User: The target is a MarR family transcriptional regulator from Hylemonella gracilis: MPPAEQAFELIHAIMHLHRAQQLRGLPEGPSELSHMEGKALGFIARHPGATQSELVTRSRRDKAQIARLIGHLRERGLIETQVDAQDRRSQRLQLSAAGQRLHETQQERWRKLARQGMASLSAEENRLLVALLQKVEQSLREDADTGNA

The starting binder is a nanobody: QVQLQESGGGLVQAGGSLRLSCAASGRTFSIYAYGWFRQAPGKEREFVATIDRDDDFTYYTDSVKGRFTISRDNAKNTVYLQMNSLKPDDTAVYYCAANVSLGGNRRRPENYAYWGQGTQVTVSS

This is the structural model for those sequences.
């Protein structure tokens, strides 16, 4: 198999393994986060004051599913909501103090898993890998943007 | 590594329009998220707008929603800020910034690794 095809086969296998590690660490129980709850907290952490309507659009899930998710997060005290002055049927979202702490804990866990997965590489090898992967990503994004299908 | 250079600032009357450009040089323009920040004399640098790297989701501070539009053109390695219905309160030095962090709060300047030198926008009454 040519090295380029080998590399893509390996990228796929690595992503599968990494995703399995992430899911295995998701806790169960009332004080823990589901996968979807974690994604919603991340979006809100990155975009304080974003609306529920924007989350619906970004998530590609229906409005009722997002409303239930937001309701669960509010009931657990993880987010705060305010009526949006420009669309009174929609809510502006931000993390509560508890939500922020839980999100930060999850982020540290993901960073630790990434560091463990890369532990066999030297610092220089990690820098080279990043540079090589960025070249590949750039090429794929440019092809999609130009429509050269 | 990316290097950023803003242009398009200037003097404009209130109610007018101006388009800022942020030219990026380097090999990896399309893998960064970009933001615009501004700083008026005697004030802290404040968030204006961002555009995400993966899905082009745009996010604005409240005072510019509906008036400003952030966009990017990957073929030209350029990020734009279209500013309409300008007000004297919009007077500031505008900075382009880039971020590769996937988890950081888009409003916080410390989450952006690369910065331009800034371009002055002055809105007269």
């Amino acid at each position: 198999m040519p090295p380029a095809e080998q590399a893509f086969e390996l990228i796929h296998a690595i992503m599968h393994l990494h995703r399995a590690q992430q899911l295995r660490g998701l806790p169960e129980g009332p004080s823990e986060l589901s996968h979807m709850e974690g994604k919603a907290l991340g979006f809100i952490a990155r975009h304080p004051g974003a609306t529920q309507s924007e989350l619906v659009t970004r998530s590609r899930r229906d409005k009722a599913q997002i409303a239930r998710l937001i309701g669960h997060l509010r009931e657990r005290g993880l987010i705060e909501t305010q009526v949006d002055a420009q669309d009174r049927r929609s809510q502006r979202l931000q993390l509560s103090a508890a939500g922020q702490r839980l999100h930060e804990t999850q982020q540290e866990r993901w960073r630790k898993l990434a560091r463990q997965g890369m532990a066999s590489l030297s610092a220089e090898e990690n820098r080279l890998l990043v540079a090589l992967l960025q070249k590949v990503e750039q090429s794929l994004r440019e092809d999609a943007d130009t429509g050269n299908a | 590594q990316v290097q950023l250079q803003e242009s398009g600032g200037g003097l404009v009357q209130a109610g007018g329009s101006l388009r800022l450009s942020c030219a990026a040089s380097g090999r990896t323009f399309s893998i960064y998220a970009y933001g615009w920040f501004r700083q008026a004399p005697g004030k802290e640098r404040e968030f204006v707008a961002t555009i995400d790297r993966d899905d082009d989701f745009t996010y604005y501070t409240d005072s510019v929603k509906g008036r400003f539009t952030i966009s990017r053109d990957n073929a030209k390695n350029t990020v734009y800020l279209q500013m309409n219905s300008l007000k004297p309160d919009d007077t500031a030095v505008y900075y382009c910034a880039a971020n590769v962090s996937l988890g950081g709060n888009r409003r916080r300047p410390e989450n952006y690794a690369y910065w331009g030198q800034g371009t002055q926008v002055t809105v007269s009454s």

Where does it sit?

Model: Its CDR1 loop meets the target helix carrying Q134, E137 and R141. CDR2 reaches from there to target F43, H47, P48 and R58, while CDR3 lies against R46 and P48. All structures and binding effects here are computed, not measured. Numbering is sequential along each chain, without an antibody scheme.

User: What comes of F to I at position 57 with G to S at position 103?

Model: A large predicted loss. Binder F57 rests against target F43, H47, E54 and R58, while G103 in CDR3 only grazes the surface. The variant cannot be placed reliably, so blaming the missing ring is an inference.

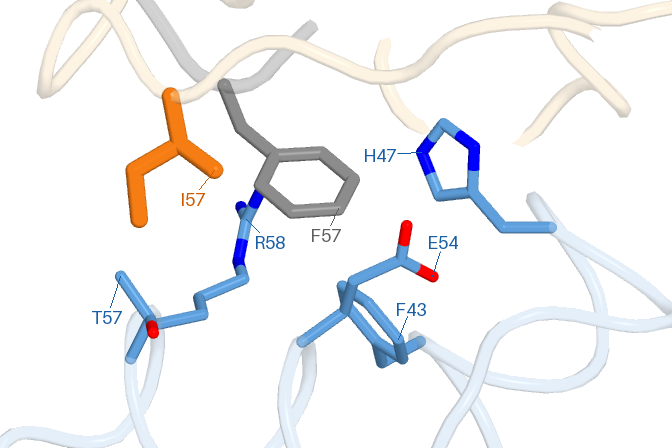
F to I at position 57 near target F43, H47 and R58, with the old side chain gray, the new orange and target residues blue. Here and below, any dashes link polar atoms that lie close in one sampled model; some don't hold up in repeat predictions, and the text doesn't count them.

User: And R to D at position 27 with N to V at position 105?

Model: This design also brings a large predicted loss. Binder R27 lies near the like-charged target K135, and N105 touches target P48. With no dependable new pose, the cause is unclear.

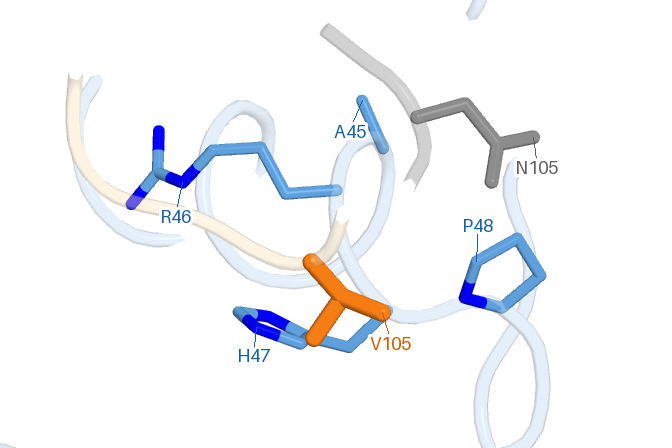
N to V at position 105, overlaid on the parent pose near target R46 and P48.

User: What about I to N at position 31 with F to R at position 57?

Model: The predicted loss is large, and the pose uncertain. Binder I31 originally leans on target Q134 and E137. At 57, arginine would replace aromatic packing with a positive charge beside target R58, plausibly a poor match.

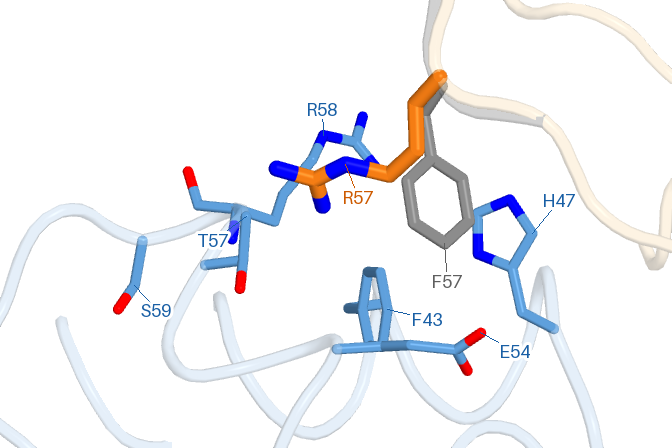
F to R at position 57, overlaid on the parent pose near target F43, H47 and R58.

User: I to S at position 31 with N to I at position 99?

Model: A predicted gain, making this the parent sequence. Binder S31 still touches target Q134 and adds a hydrogen bond to E137, suggesting that a small hydroxyl suits this polar helix. Position 99 in CDR3 makes no stable target contact either way, but may contribute indirectly.

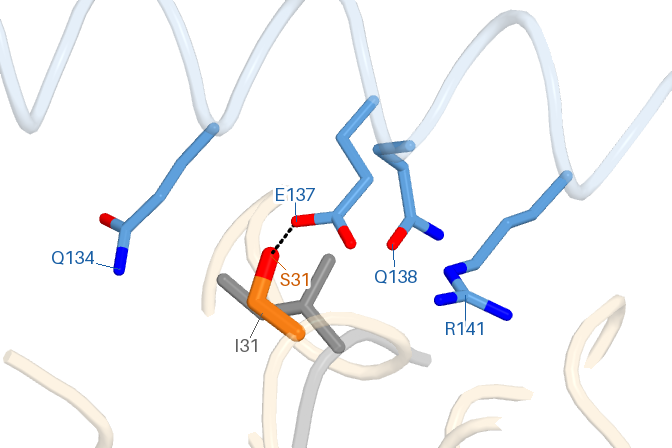
I to S at position 31 beside target Q134 and E137.

User: How about Y to K at position 59 with G to I at position 104?

Model: That gives a large predicted loss. Binder Y59 lies against target H47 and P48 and hydrogen-bonds to the P48 backbone, while G104 skims target R46. Losing the ring or crowding CDR3 could matter, but no reliable pose emerges.

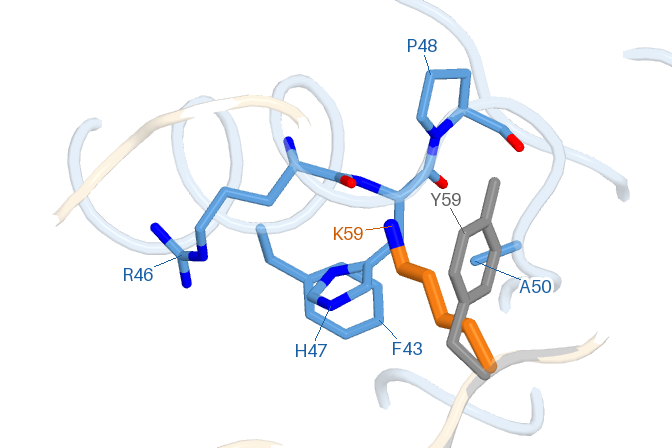
Y to K at position 59, overlaid on the parent pose near target H47 and P48.

User: D to E at position 52 with G to W at position 103?

Model: The pair yields a predicted gain, and both substitutions carry forward. Binder E52 keeps aspartate's hydrogen bond to target H47 and adds packing there. Where glycine hardly reached, W103 lies against target H103, Q106, Q107 and W110. Covering that helical patch with a broad ring probably helps, though neither substitution is tested alone.

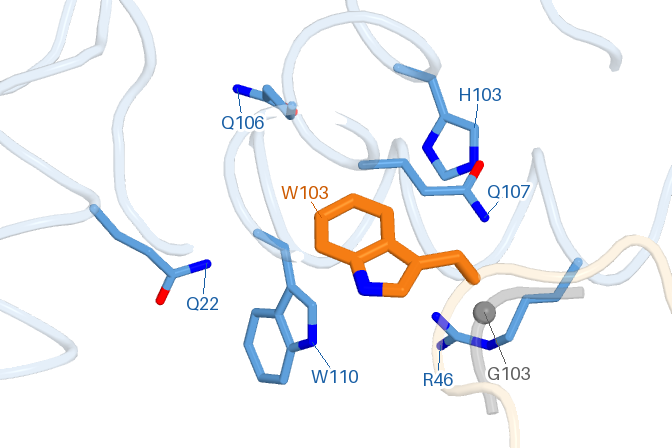
G to W at position 103 among target H103, Q106, Q107 and W110.

User: What follows from R to L at position 27 with L to K at position 102?

Model: A predicted gain, so both join the parent sequence. Binder position 27 gives up faint contact with target K135 and Q138, and K102 keeps leucine's backbone hydrogen bond to target R46. These contacts do not explain the improvement.

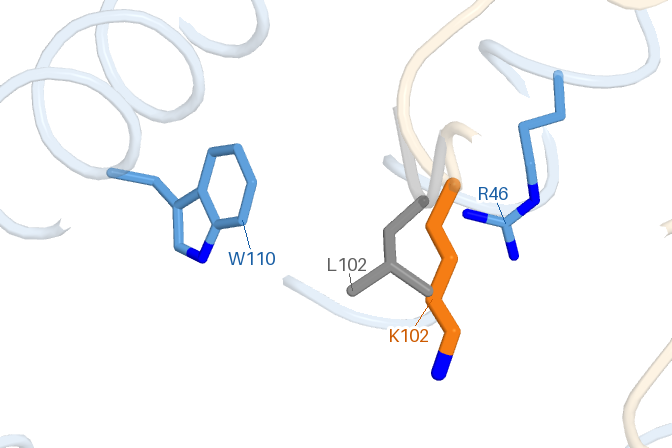
L to K at position 102 near target R46 and W110.

User: F to W at position 29 with Y to L at position 59?

Model: Here the predicted loss is large. Binder W29 gains packing and hydrogen bonds with target Q134, but neighboring T28 and S31 lose contacts on that helix. L59 touches target H47 and A50 without tyrosine's bond to P48. Either disruption could be responsible.

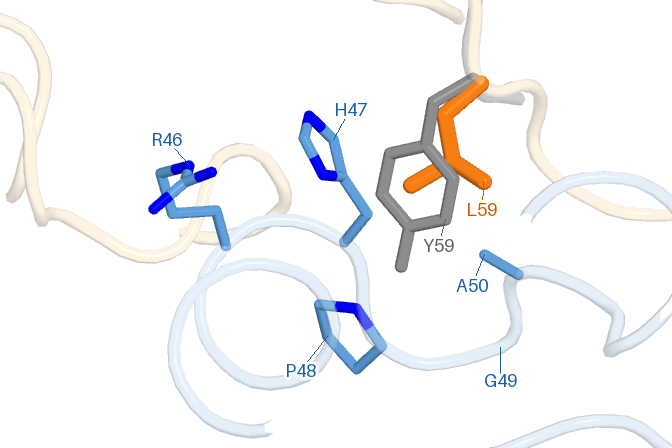
Y to L at position 59 beside target H47, P48 and A50.

User: And Y to N at position 59 with R to Q at position 106?

Model: Again, a large predicted loss. The shorter binder N59 only brushes the target loop that tyrosine grips. Q106 keeps the backbone bond to target R46 and removes a like-charge pairing, but loses packing there. Reduced contact seems to outweigh any electrostatic relief.

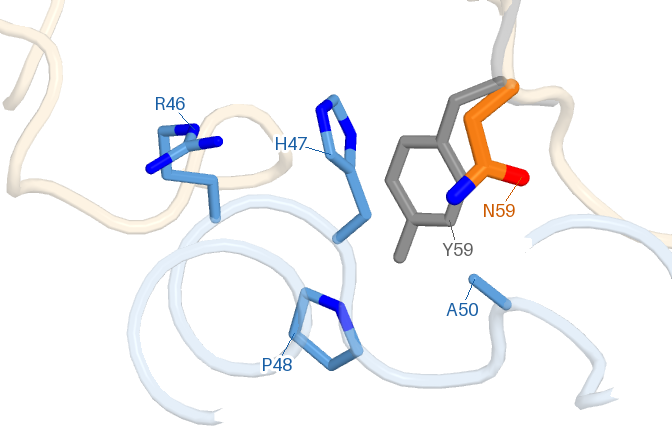
Y to N at position 59 beside target H47 and P48.

User: T to S at position 28 with F to R at position 57?

Model: The result is a large predicted loss, with no trustworthy pose. Binder T28 normally touches target Q134 and Q138, and serine trims only a methyl group. Replacing F57's ring with a charge near target R58 seems the likelier cause.

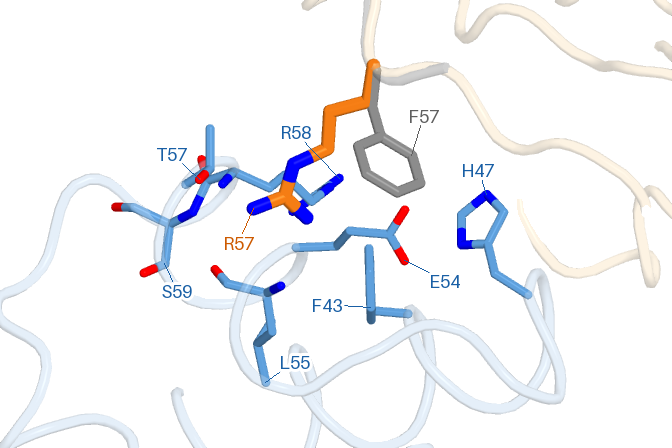
F to R at position 57, overlaid on the parent pose near target F43, E54 and R58.

User: What about S to I at position 31 with W to F at position 103?

Model: A predicted loss. Binder I31 loses serine's contacts with target Q134 and E137. F103 still meets target H103, Q107 and W110, but lacks tryptophan's Q106 contact and backbone bond to H103. Both substitutions may cost something.

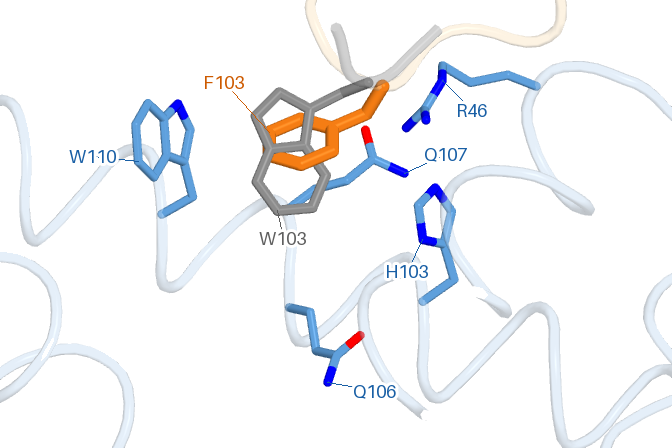
W to F at position 103 near target H103, Q106, Q107 and W110.

User: T to K at position 28 with F to Y at position 57?

Model: Together they produce a large predicted loss. Binder K28 keeps target Q134 but loses Q138, Y57 loses target E54, and W103 loses part of its patch. Even an added hydroxyl may fit poorly at 57, although lysine could share the blame.

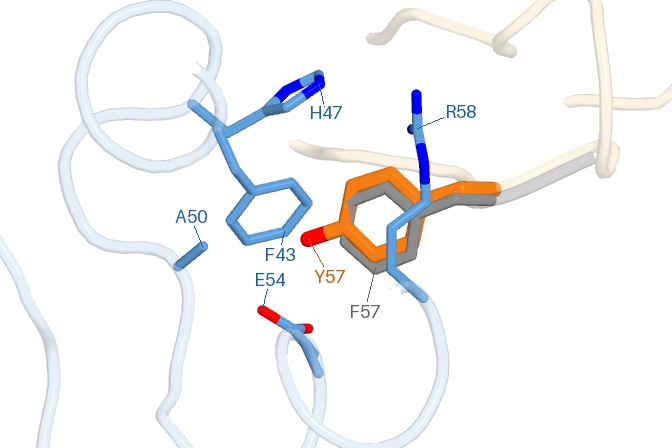
F to Y at position 57 among target F43, H47, E54 and R58.

User: R to K at position 53 with Y to D at position 59?

Model: This design shows a predicted loss. Binder K53 preserves the salt bridge to target E137, whereas D59 scarcely reaches target H47 and P48. That points tentatively to the missing tyrosine.

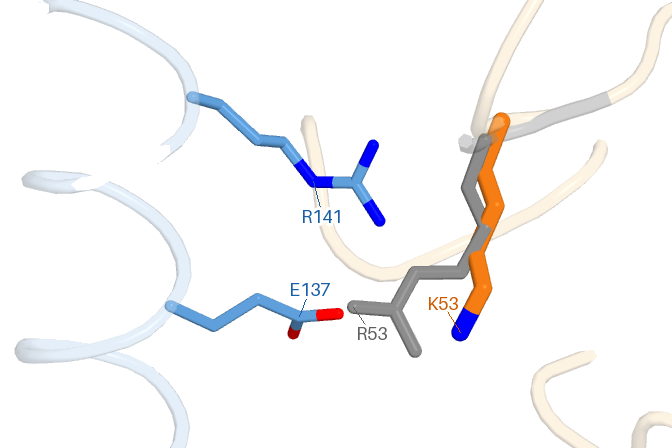
R to K at position 53 beside target E137 and R141.

User: How does E to N at position 52 fare with R to E at position 106?

Model: It suffers a large predicted loss. In the parent sequence, E52 bonds to target H47 and R106 lies along target R46. A negative charge near R46 looks attractive, but the variant has no reliable placement to explain the result.

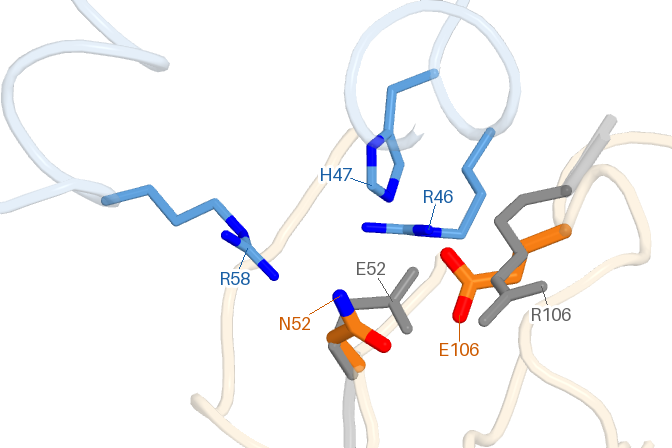
R to E at position 106 and E to N at position 52, overlaid on the parent pose near target R46, H47 and R58.

User: T to S at position 28 with R to H at position 53?

Model: A loss is predicted. Binder S28 no longer touches target Q138. H53 makes a backbone hydrogen bond to target R141 but loses the E137 salt bridge, as expected of a shorter, mostly neutral side chain.

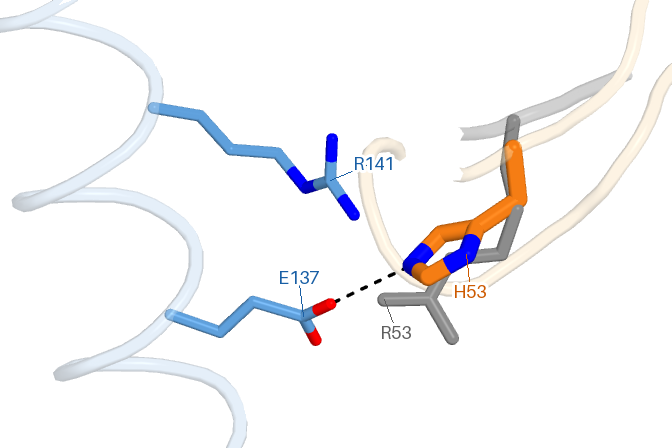
R to H at position 53 beside target E137 and R141.

User: N to H at position 105 with R to L at position 107?

Model: A large predicted loss follows. Both original binder residues touch target P48. L107 still does, but H105 moves to target A45 and Q100. The pose shifts and binder E52 loses target H47, suggesting that this stretch of CDR3 helps orient the nanobody.

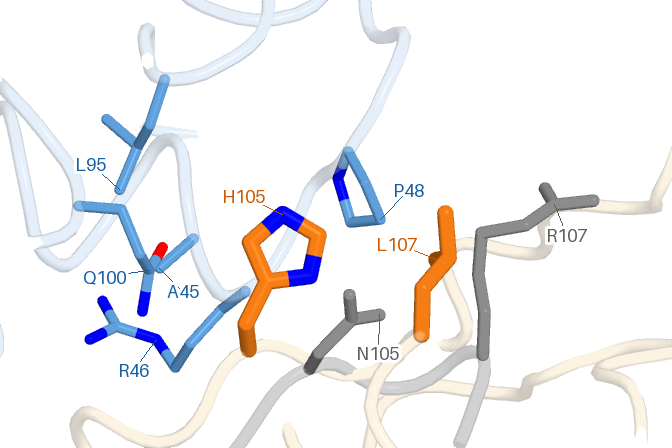
N to H at position 105 and R to L at position 107 near target A45, P48 and Q100.

User: And D to Y at position 54 with F to M at position 57?

Model: The predicted loss is large. Binder Y54 trades a salt bridge with target R141 for a hydrogen bond to E137. M57 retains only target R58, and Y59 loses target P48. A flexible chain apparently replaces the ring poorly, though the lost charge may also matter.

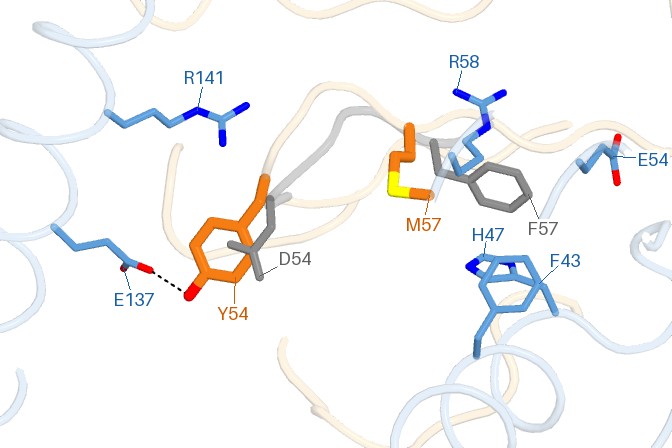
F to M at position 57 and D to Y at position 54 near target F43, R58, E137 and R141.

User: Which design is best overall?

Model: The one carrying L27, S31, E52, I99, K102 and W103, a large predicted gain over the start: QVQLQESGGGLVQAGGSLRLSCAASGLTFSSYAYGWFRQAPGKEREFVATIERDDDFTYYTDSVKGRFTISRDNAKNTVYLQMNSLKPDDTAVYYCAAIVSKWGNRRRPENYAYWGQGTQVTVSS

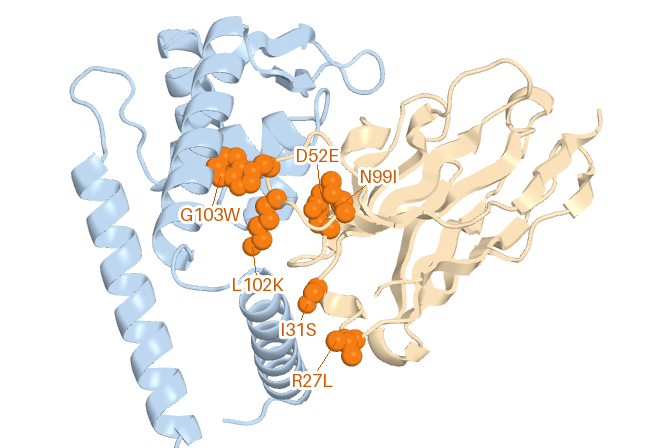
The final complex, with the target pale blue, the binder pale orange and side chains changed from the start as orange spheres.

User: What does this target want from a binder?

Model: The predictions favor aromatic binder residues at the main patches: F57 against target F43, H47 and R58, Y59 bonding to the target P48 backbone, and W103 against the helix bearing target W110. Around them, they favor a small hydroxyl at 31 and arginine at 53 for target E137, and acids at 52, 54 and 55 for target H47, R141 and R58, respectively.

They disfavor replacing F57 or Y59, shrinking W103, and disturbing binder positions 105 to 107 beside target R46 and P48. Because the substitutions come in pairs, each single-position preference remains an inference.